Client: The target is an IrrE N-terminal-like domain-containing protein from Oscillospiraceae.

Target sequence: MDATSLLVELYCQAYADGISVFSRYPVGELGAATIEMNGRYAVFIDDEQFGTAADELCALAHECGHVHTGATHAVASPYDLIERHEYRADRWAIHQLLPPERLQKALGSGGECWQLAEELGLPQHFICKAIDLYRAEGRLQ

Starting minibinder sequence: QRFKSLEEVLAFVDESFDRLDAEGPPSLEELVEFFEYVDDDSVAPLDPEELEVFYDRFWERFEAFARKR

Folding the sequences together gives this model.
């Protein structure tokens, strides 16, 4: 399934999960953000800041990761708490978009992160994060 | 502390979103400041039924505002 199809699917899943997604909101340098108030979540995506559907897909998955892991924060959150929340959001997004068996299968063909990115239809930086995560978790053979 | 009644909070919410509709999209930082201004301290006098009315109105106005952008 290509990045555009996955993006549509993720927007649909977010709606089904009760997340209010605003896909054309200018959030400045962040490109995307998650805000919570009284148990409701709003996810903002400035789709004009993403050059490809794959980049937008990963950004949306990361923000949905904040909702699903409960690792949300205000703009002024402490830096070390922010880093830990970002790790949890990335982990959720990676498991959602690139299950370890799918990555393992692609690695079996060999190649560099950029070649895997072309094969999997996901940004190179996301692939690199996924490899690092799954190796640290012992999920890659 | 900022508001003494549900009526005052709802008027503030309506006036705030009317102003935002006229001025164009705020930055994320401006939105966070707005959310913090209407935080728990602002709504502390409201009972649970009043809080439901407030949060429902706020999210209704916010979603309408954000989707227009």
């Amino acid at each position: 399934m290509d990045a555009t199809s996955l993006l549509v699917e993720l927007y649909c899943q977010a709606y089904a999960d009760g997340i209010s997604v605003f896909s054309r909101y200018p959030v400045g340098e962040l490109g995307a953000a998650t805000i919570e108030m009284n148990g409701r979540y709003a996810v903002f995506i400035d789709d004009e800041q993403f050059g490809t559907a794959a980049d937008e897909l990963c950004a949306l998955a990361h923000e949905c990761g904040h909702v699903h892991t409960g690792a949300t924060h205000a703009v002024a959150s402490p830096y070390d708490l922010i880093e830990r929340h970002e790790y949890r959001a990335d982990r959720w997004a990676i498991h959602q978009l690139l299950p370890p068996e799918r990555l393992q299968k692609a690695l079996g063909s060999g190649g560099e992160c950029w070649q895997l990115a072309e094969e999997l239809g996901l940004p190179q930086h996301f692939i690199c994060k996924a490899i690092d995560l799954y190796r640290a978790e012992g999920r890659l053979q | 502390q900022r508001f003494k009644s549900l009526e005052e909070v709802l008027a503030f919410v309506d006036e705030s979103f009317d102003r935002l509709d006229a001025e164009g999209p705020p930055s994320l930082e401006e939105l966070v400041e707005f959310f913090e201004y209407v935080d728990d301290d602002s709504v502390a006098p409201l009972d649970p039924e009043e809080l439901e009315v407030f949060y429902d109105r706020f999210w209704e106005r916010f979603e309408a505002f954000a989707r227009k952008r």

Consultant: Every structure and binding outcome here is a prediction from modeled complexes of target and binder, rather than a measurement.

Client: Can you tell me whether W59R is expected to make this a weaker binder?

Consultant: Yes, weaker by prediction. The binder's Trp59, in helix 3, lies against Met37, Arg40 and Ala42 on the target's strands. Arginine removes that broad aromatic surface and would bring a positive charge close to the target's Arg40. Either could hurt, but the variant has no reliable modeled placement to show which. The starting design remains the incumbent.

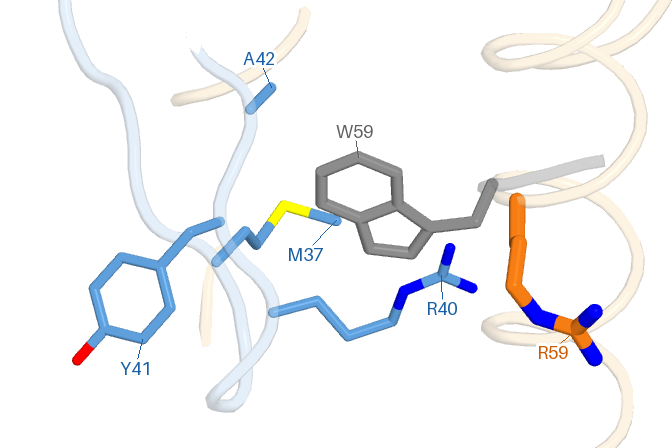
W59R is laid onto the earlier design's pose, with the old side chain gray, the new one orange, and target residues Met37, Arg40, Tyr41 and Ala42 blue. Here and below, any dashes link polar atoms that lie close in one sampled model; the discussion ignores those that don't recur across predictions.

Client: In which direction does F35I+E36M+R67L push predicted binding?

Consultant: Downward. In the binder's helix 2, Phe35 rests on target Ile35 and Met37, while Glu36 only grazes target Ala74. In helix 3, Arg67 hydrogen-bonds to the backbone of target Val21 and leans on target Phe22. Losing the ring or the hydrogen bond could be costly, but the new pose is uncertain and the effects cannot be separated. None of these substitutions is kept.

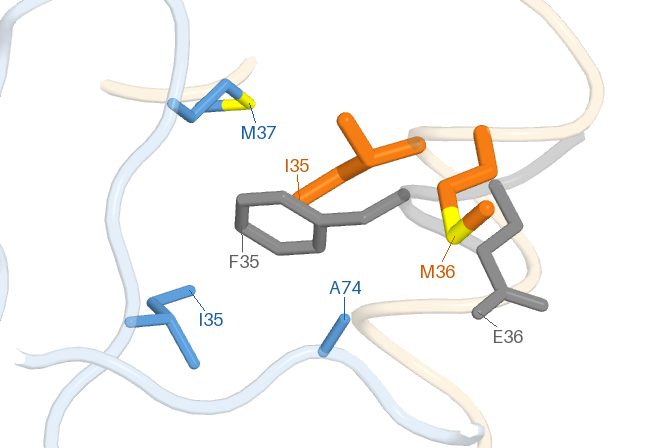
F35I and E36M are shown with target Ile35, Met37 and Ala74.

Client: Does the binder bind the target better with L28P+A66P+R69Q?

Consultant: No, it is predicted to bind worse, so the incumbent stands. The binder's Leu28 in helix 2, Ala66 in helix 3 and terminal Arg69 meet target Val27, Phe22 and Tyr25, respectively. Proline lacks the backbone hydrogen that a helix needs beyond its first turn, so Pro66 may distort helix 3. With no dependable pose, though, I cannot blame any single substitution.

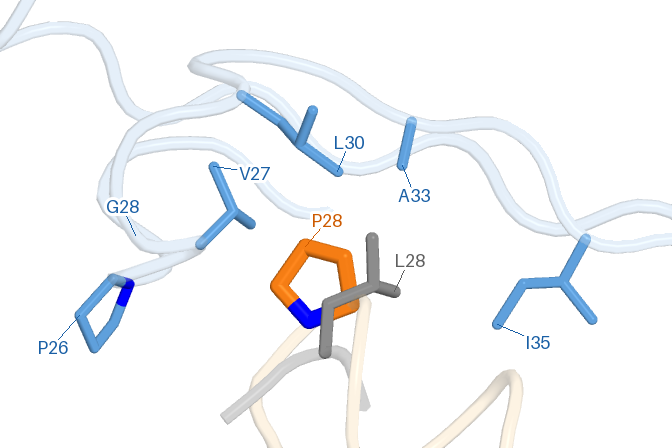
L28P is shown with nearby target residues, including Val27, Ala33 and Ile35.

Client: Is binding impaired by L31E?

Consultant: Yes, modeled binding is impaired, and Leu31 stays. This helix 2 residue of the binder sits against the rings of target Tyr25 and Phe44. The variant cannot be placed with confidence, but glutamate would probably have to shed water there without finding a positive partner.

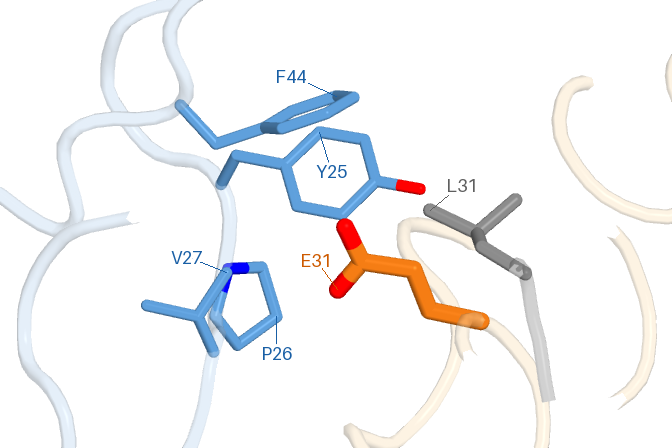
L31E is shown with target Tyr25, Pro26, Val27 and Phe44.

Client: I wonder whether E36D+Y55A+W59R makes the binder weaker.

Consultant: Yes, it is predicted to be weaker, and it is dropped. W59R is already unfavorable alone. Here the binder also loses the helix 3 ring of Tyr55, which covers target Met37 and Asn38, and shortens the peripheral Glu36. No clear pose emerges, and whether those additions do harm of their own is unresolved.

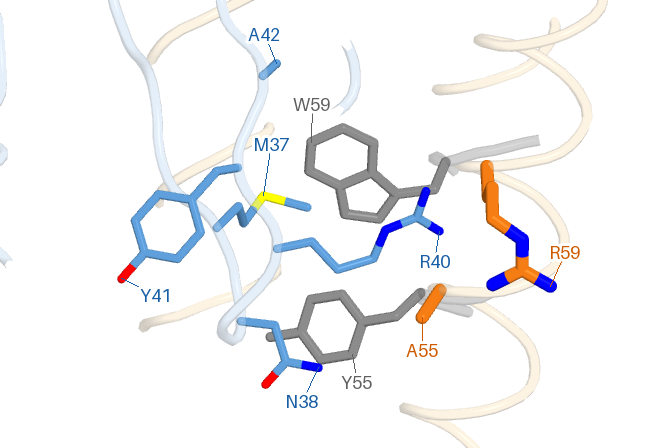
W59R and Y55A are laid onto the earlier design's pose beside target Met37, Asn38, Arg40, Tyr41 and Ala42.

Client: Which way does L28F move binding?

Consultant: Upward, in the prediction. Where the binder's Leu28 meets only target Val27, phenylalanine keeps that contact and reaches Ala33, Ile35 and Phe44 on the target's strands. The larger side chain seems to cover this nonpolar patch more fully. The variant becomes the incumbent.

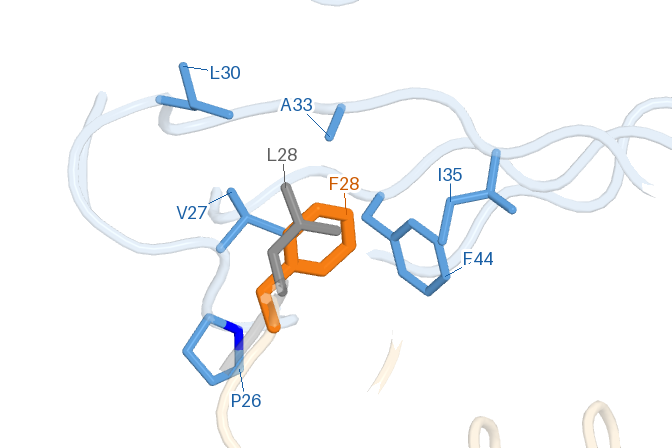
L28F is shown among target residues including Val27, Ala33, Ile35 and Phe44.

Client: Is binding any better with F28R+L31Y+A66L?

Consultant: No, it is computed to be far worse, and the L28F design stays. Arginine at binder position 28 would put a charge on the patch that phenylalanine covers. Tyr31 adds bulk and a hydroxyl near target Tyr25 and Phe44, and Leu66 might crowd target Phe22. These are only possibilities, since the variant has no trustworthy placement.

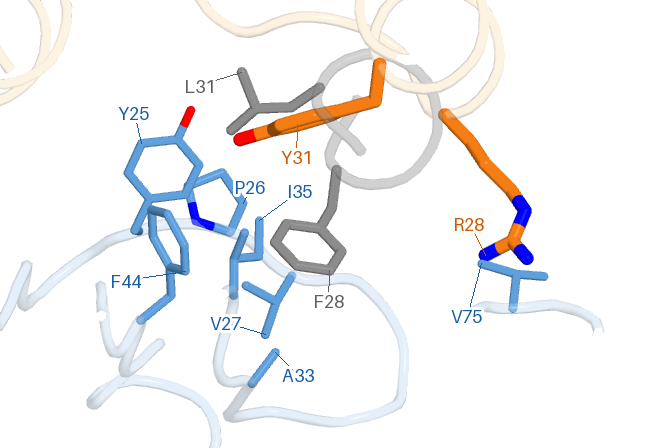
F28R and L31Y are laid onto the earlier design's pose near target Tyr25, Val27, Ala33, Ile35 and Phe44.

Client: Does L31I impair binding?

Consultant: No, predicted binding is preserved. Isoleucine contacts target Tyr25 and Phe44 just as leucine does, suggesting that a nonpolar side chain of the same size serves equally well. Relative to the incumbent, binder Pro26 gains a backbone hydrogen bond to target Tyr25, and binder Trp59 reaches target Tyr41, with no net benefit. Leu31 is retained.

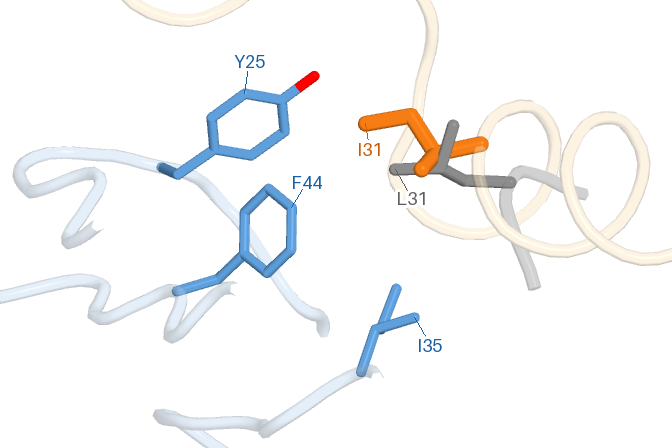
L31I is shown with target Tyr25, Ile35 and Phe44.

Client: Might E63Y make this a weaker binder?

Consultant: Not weaker, just equivalent in the prediction. The binder's Glu63, in helix 3, hydrogen-bonds to target Ser20, touches Phe22 and forms a salt bridge with Arg40. Tyrosine instead rests on target Ser20 and Phe22 and hydrogen-bonds to the backbone of Tyr41, while binder Arg67 loses contact with target Phe22. The gains and losses appear to cancel, and Glu63 stays.

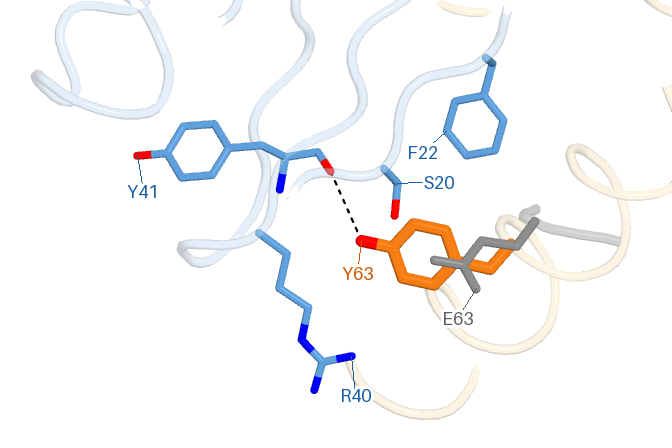
E63Y is shown with target Ser20, Phe22, Arg40 and Tyr41.

Client: In which direction does E36K push binding?

Consultant: Nowhere; modeled binding stays put. The binder's Glu36 merely brushes target Ala74 and Val75, and lysine settles against target Ala76. Tolerance of a charge reversal suggests that this edge position contributes little. The incumbent is unchanged.

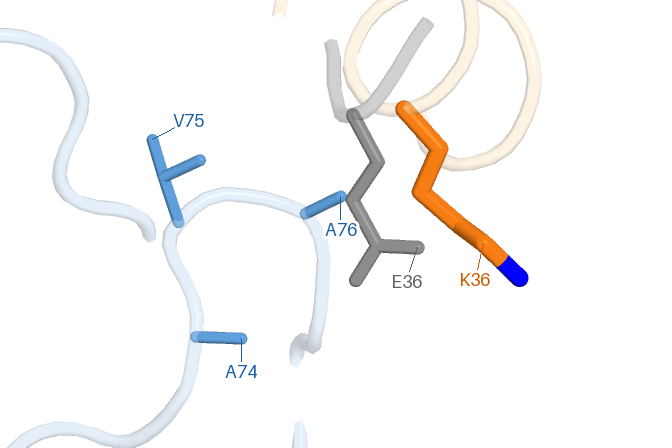
E36K is shown with target Ala74, Val75 and Ala76.

Client: Does the binder do better with F12Y+F28P+F65H?

Consultant: Yes, predicted binding is better, and all three carry forward. Binder position 12, in helix 1, has no persistent target contact before or after, and position 65, in helix 3, only skims target Tyr25 either way. Pro28 keeps target Val27 and Phe44 but gives up Ala33 and Ile35.

In the binder's preceding loop, Pro25 now lies against target Tyr25 and Pro26, and binder Pro26 regains its backbone hydrogen bond to target Tyr25. Meanwhile, binder Leu31, Phe35 and Tyr55 lose contact with target Tyr25, Ile35 and Met37, respectively. Proline near the start of helix 2 may help position the loop, offsetting its smaller surface, but its share of the gain is not isolated. Its presence here does suggest that it need not be the culprit in L28P+A66P+R69Q.

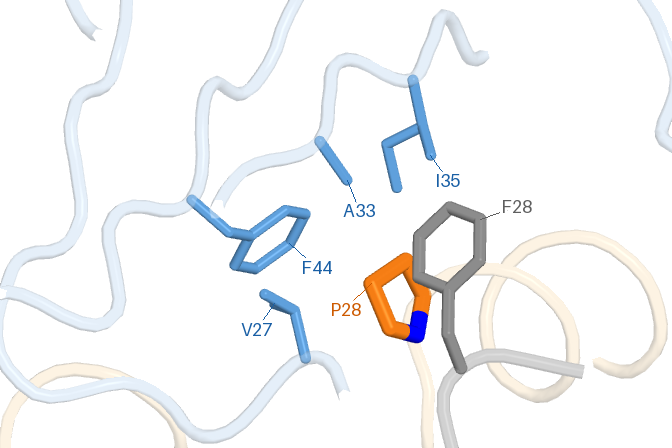
F28P is shown with the old binder laid onto the new pose, beside target Val27, Ala33, Ile35 and Phe44.

Client: Is binding impaired by L31A?

Consultant: Yes, severely, according to the prediction, so Leu31 stays. In the incumbent it bears on target Phe44, and with alanine no convincing pose is found. A methyl group is probably too small for the space that leucine or isoleucine fills.

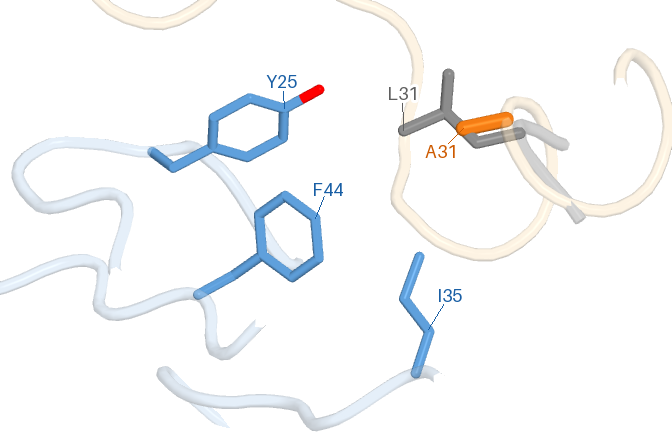
L31A is shown with target Tyr25, Ile35 and Phe44.

Client: Could you tell me if P26A weakens the binder?

Consultant: It is predicted to be stronger, in fact, and becomes the incumbent. This binder loop position hydrogen-bonds to target Tyr25 through its backbone, which alanine does too. Elsewhere, binder Trp59 loses contact with target Ala42, and binder Glu63 with target Phe22. The contacts do not explain the improvement.

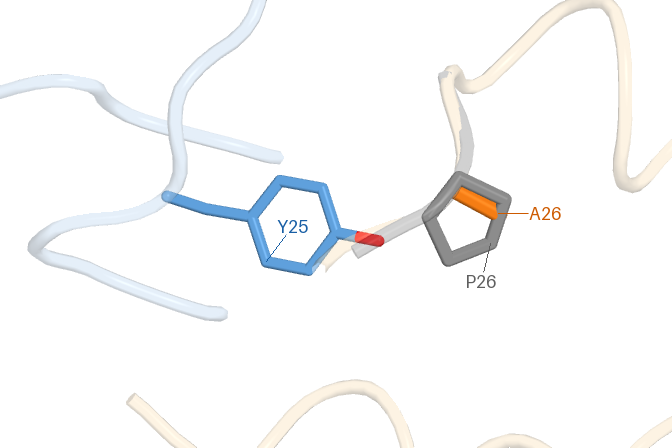
P26A is shown with target Tyr25.

Client: Where does E52Q+Y55S+R69Q take predicted binding?

Consultant: Sharply downward, so the incumbent holds. The binder's Glu52, in helix 3, has no lasting target contact, Tyr55 leans on target Asn38, and Arg69 hardly reaches target Arg24. Such modest contacts do not account for so large a drop, and the variant offers no reliable pose to examine.

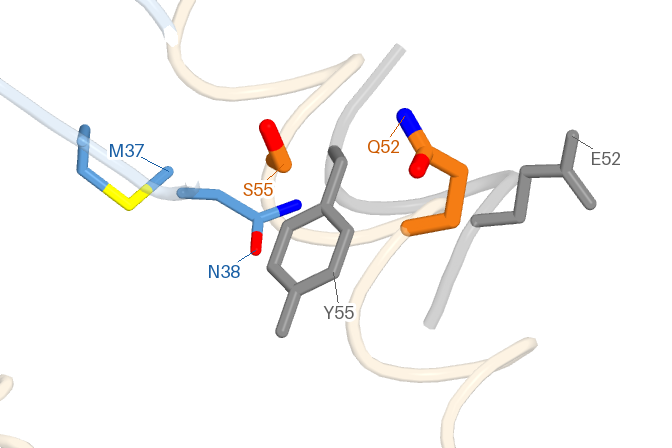
Y55S and E52Q are shown with target Met37 and Asn38.

Client: Does the binder bind better with L31W+F35I+E63F?

Consultant: No, far worse in the model, and the variant is set aside. The binder's Leu31 makes only light contacts in the incumbent, whereas tryptophan presses on target Tyr25, Ile35 and Phe44 and hydrogen-bonds to Tyr25. Binder Ile35 keeps target Met37 but loses Asn38. Binder Phe63 trades the hydrogen bond to target Ser20 for packing against Ser20, Phe22 and Arg40.

The whole binder shifts. Despite some further new contacts, its Pro28, Val32 and Phe62 part from target Phe44, Ile35 and Met37, respectively. Added bulk may pry it out of a better fit, though no substitution is singled out.

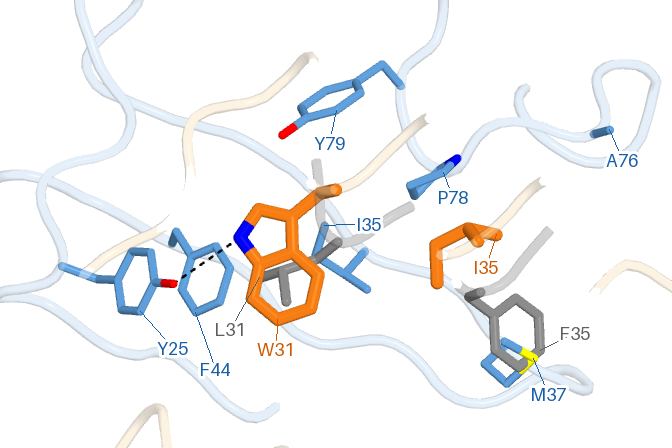
L31W and F35I are shown with the old binder laid onto the new pose, near target Tyr25, Ile35, Met37 and Phe44.

Client: Does F34L+D40E+Y55S impair binding?

Consultant: Not at all; predicted binding is enhanced, and all three are kept. Binder positions 34, in helix 2, and 40, in a loop, make no consistent target contact before or after. Ser55 still touches target Asn38 and, unlike the tyrosine, hydrogen-bonds to it. Binder Glu52 also gains a hydrogen bond to Asn38, Trp59 gains one to the backbone of target Met37, and Leu31 settles on target Ile35.

A small polar residue may let helix 3 engage Asn38 more closely. However, Y55S also appears in the much poorer variant with E52Q and R69Q, so any benefit seems to depend on context, perhaps on keeping Glu52. F34L and D40E could also contribute indirectly.

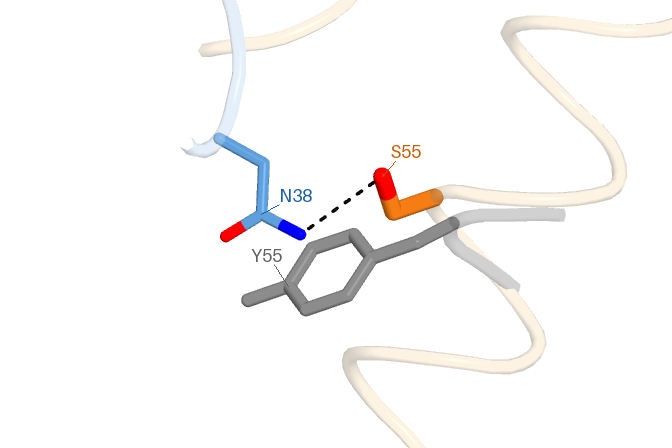
Y55S is shown with target Asn38.

Client: Which design comes out best overall?

Consultant: This last incumbent, which is predicted to bind far better than the start and has a confidently modeled interface. It carries F12Y+P26A+L28P+F34L+D40E+Y55S+F65H.

Final sequence: QRFKSLEEVLAYVDESFDRLDAEGPASPEELVELFEYVDEDSVAPLDPEELEVFSDRFWERFEAHARKR

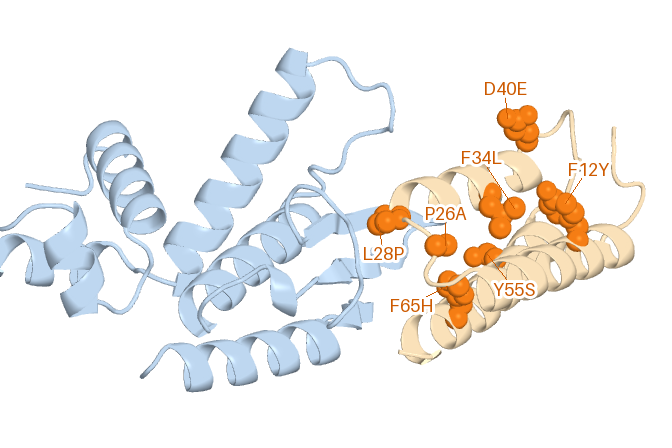
The whole final complex is shown with the target pale blue, the binder pale orange, and side chains that differ from the start as orange spheres.

Client: What does this target want from a binder?

Consultant: The predictions favor a nonpolar face over the target's Phe22, Ile35, Met37, Ala42 and Phe44. On the binder, that means a medium aliphatic residue at 31, either leucine or isoleucine, and tryptophan at 59. Val32, Phe35, Phe62 and Ala66 complete the face, though none is varied alone. Position 28 suits a nonpolar residue against target Val27: phenylalanine, or proline alongside its accompanying substitutions.

Around that core, the favored design hydrogen-bonds to target Tyr25 through the backbone at binder position 26, and to target Asn38 through Glu52 and Ser55. Binder Glu63 pairs with target Ser20 and Arg40, although tyrosine does about as well there, and position 36 accepts either charge.

The predictions argue against alanine or glutamate at binder position 31 and arginine at 59. More tentatively, because the evidence comes from combined substitutions, they disfavor arginine at 28, large aromatics at 31, isoleucine at 35, and proline or leucine at 66.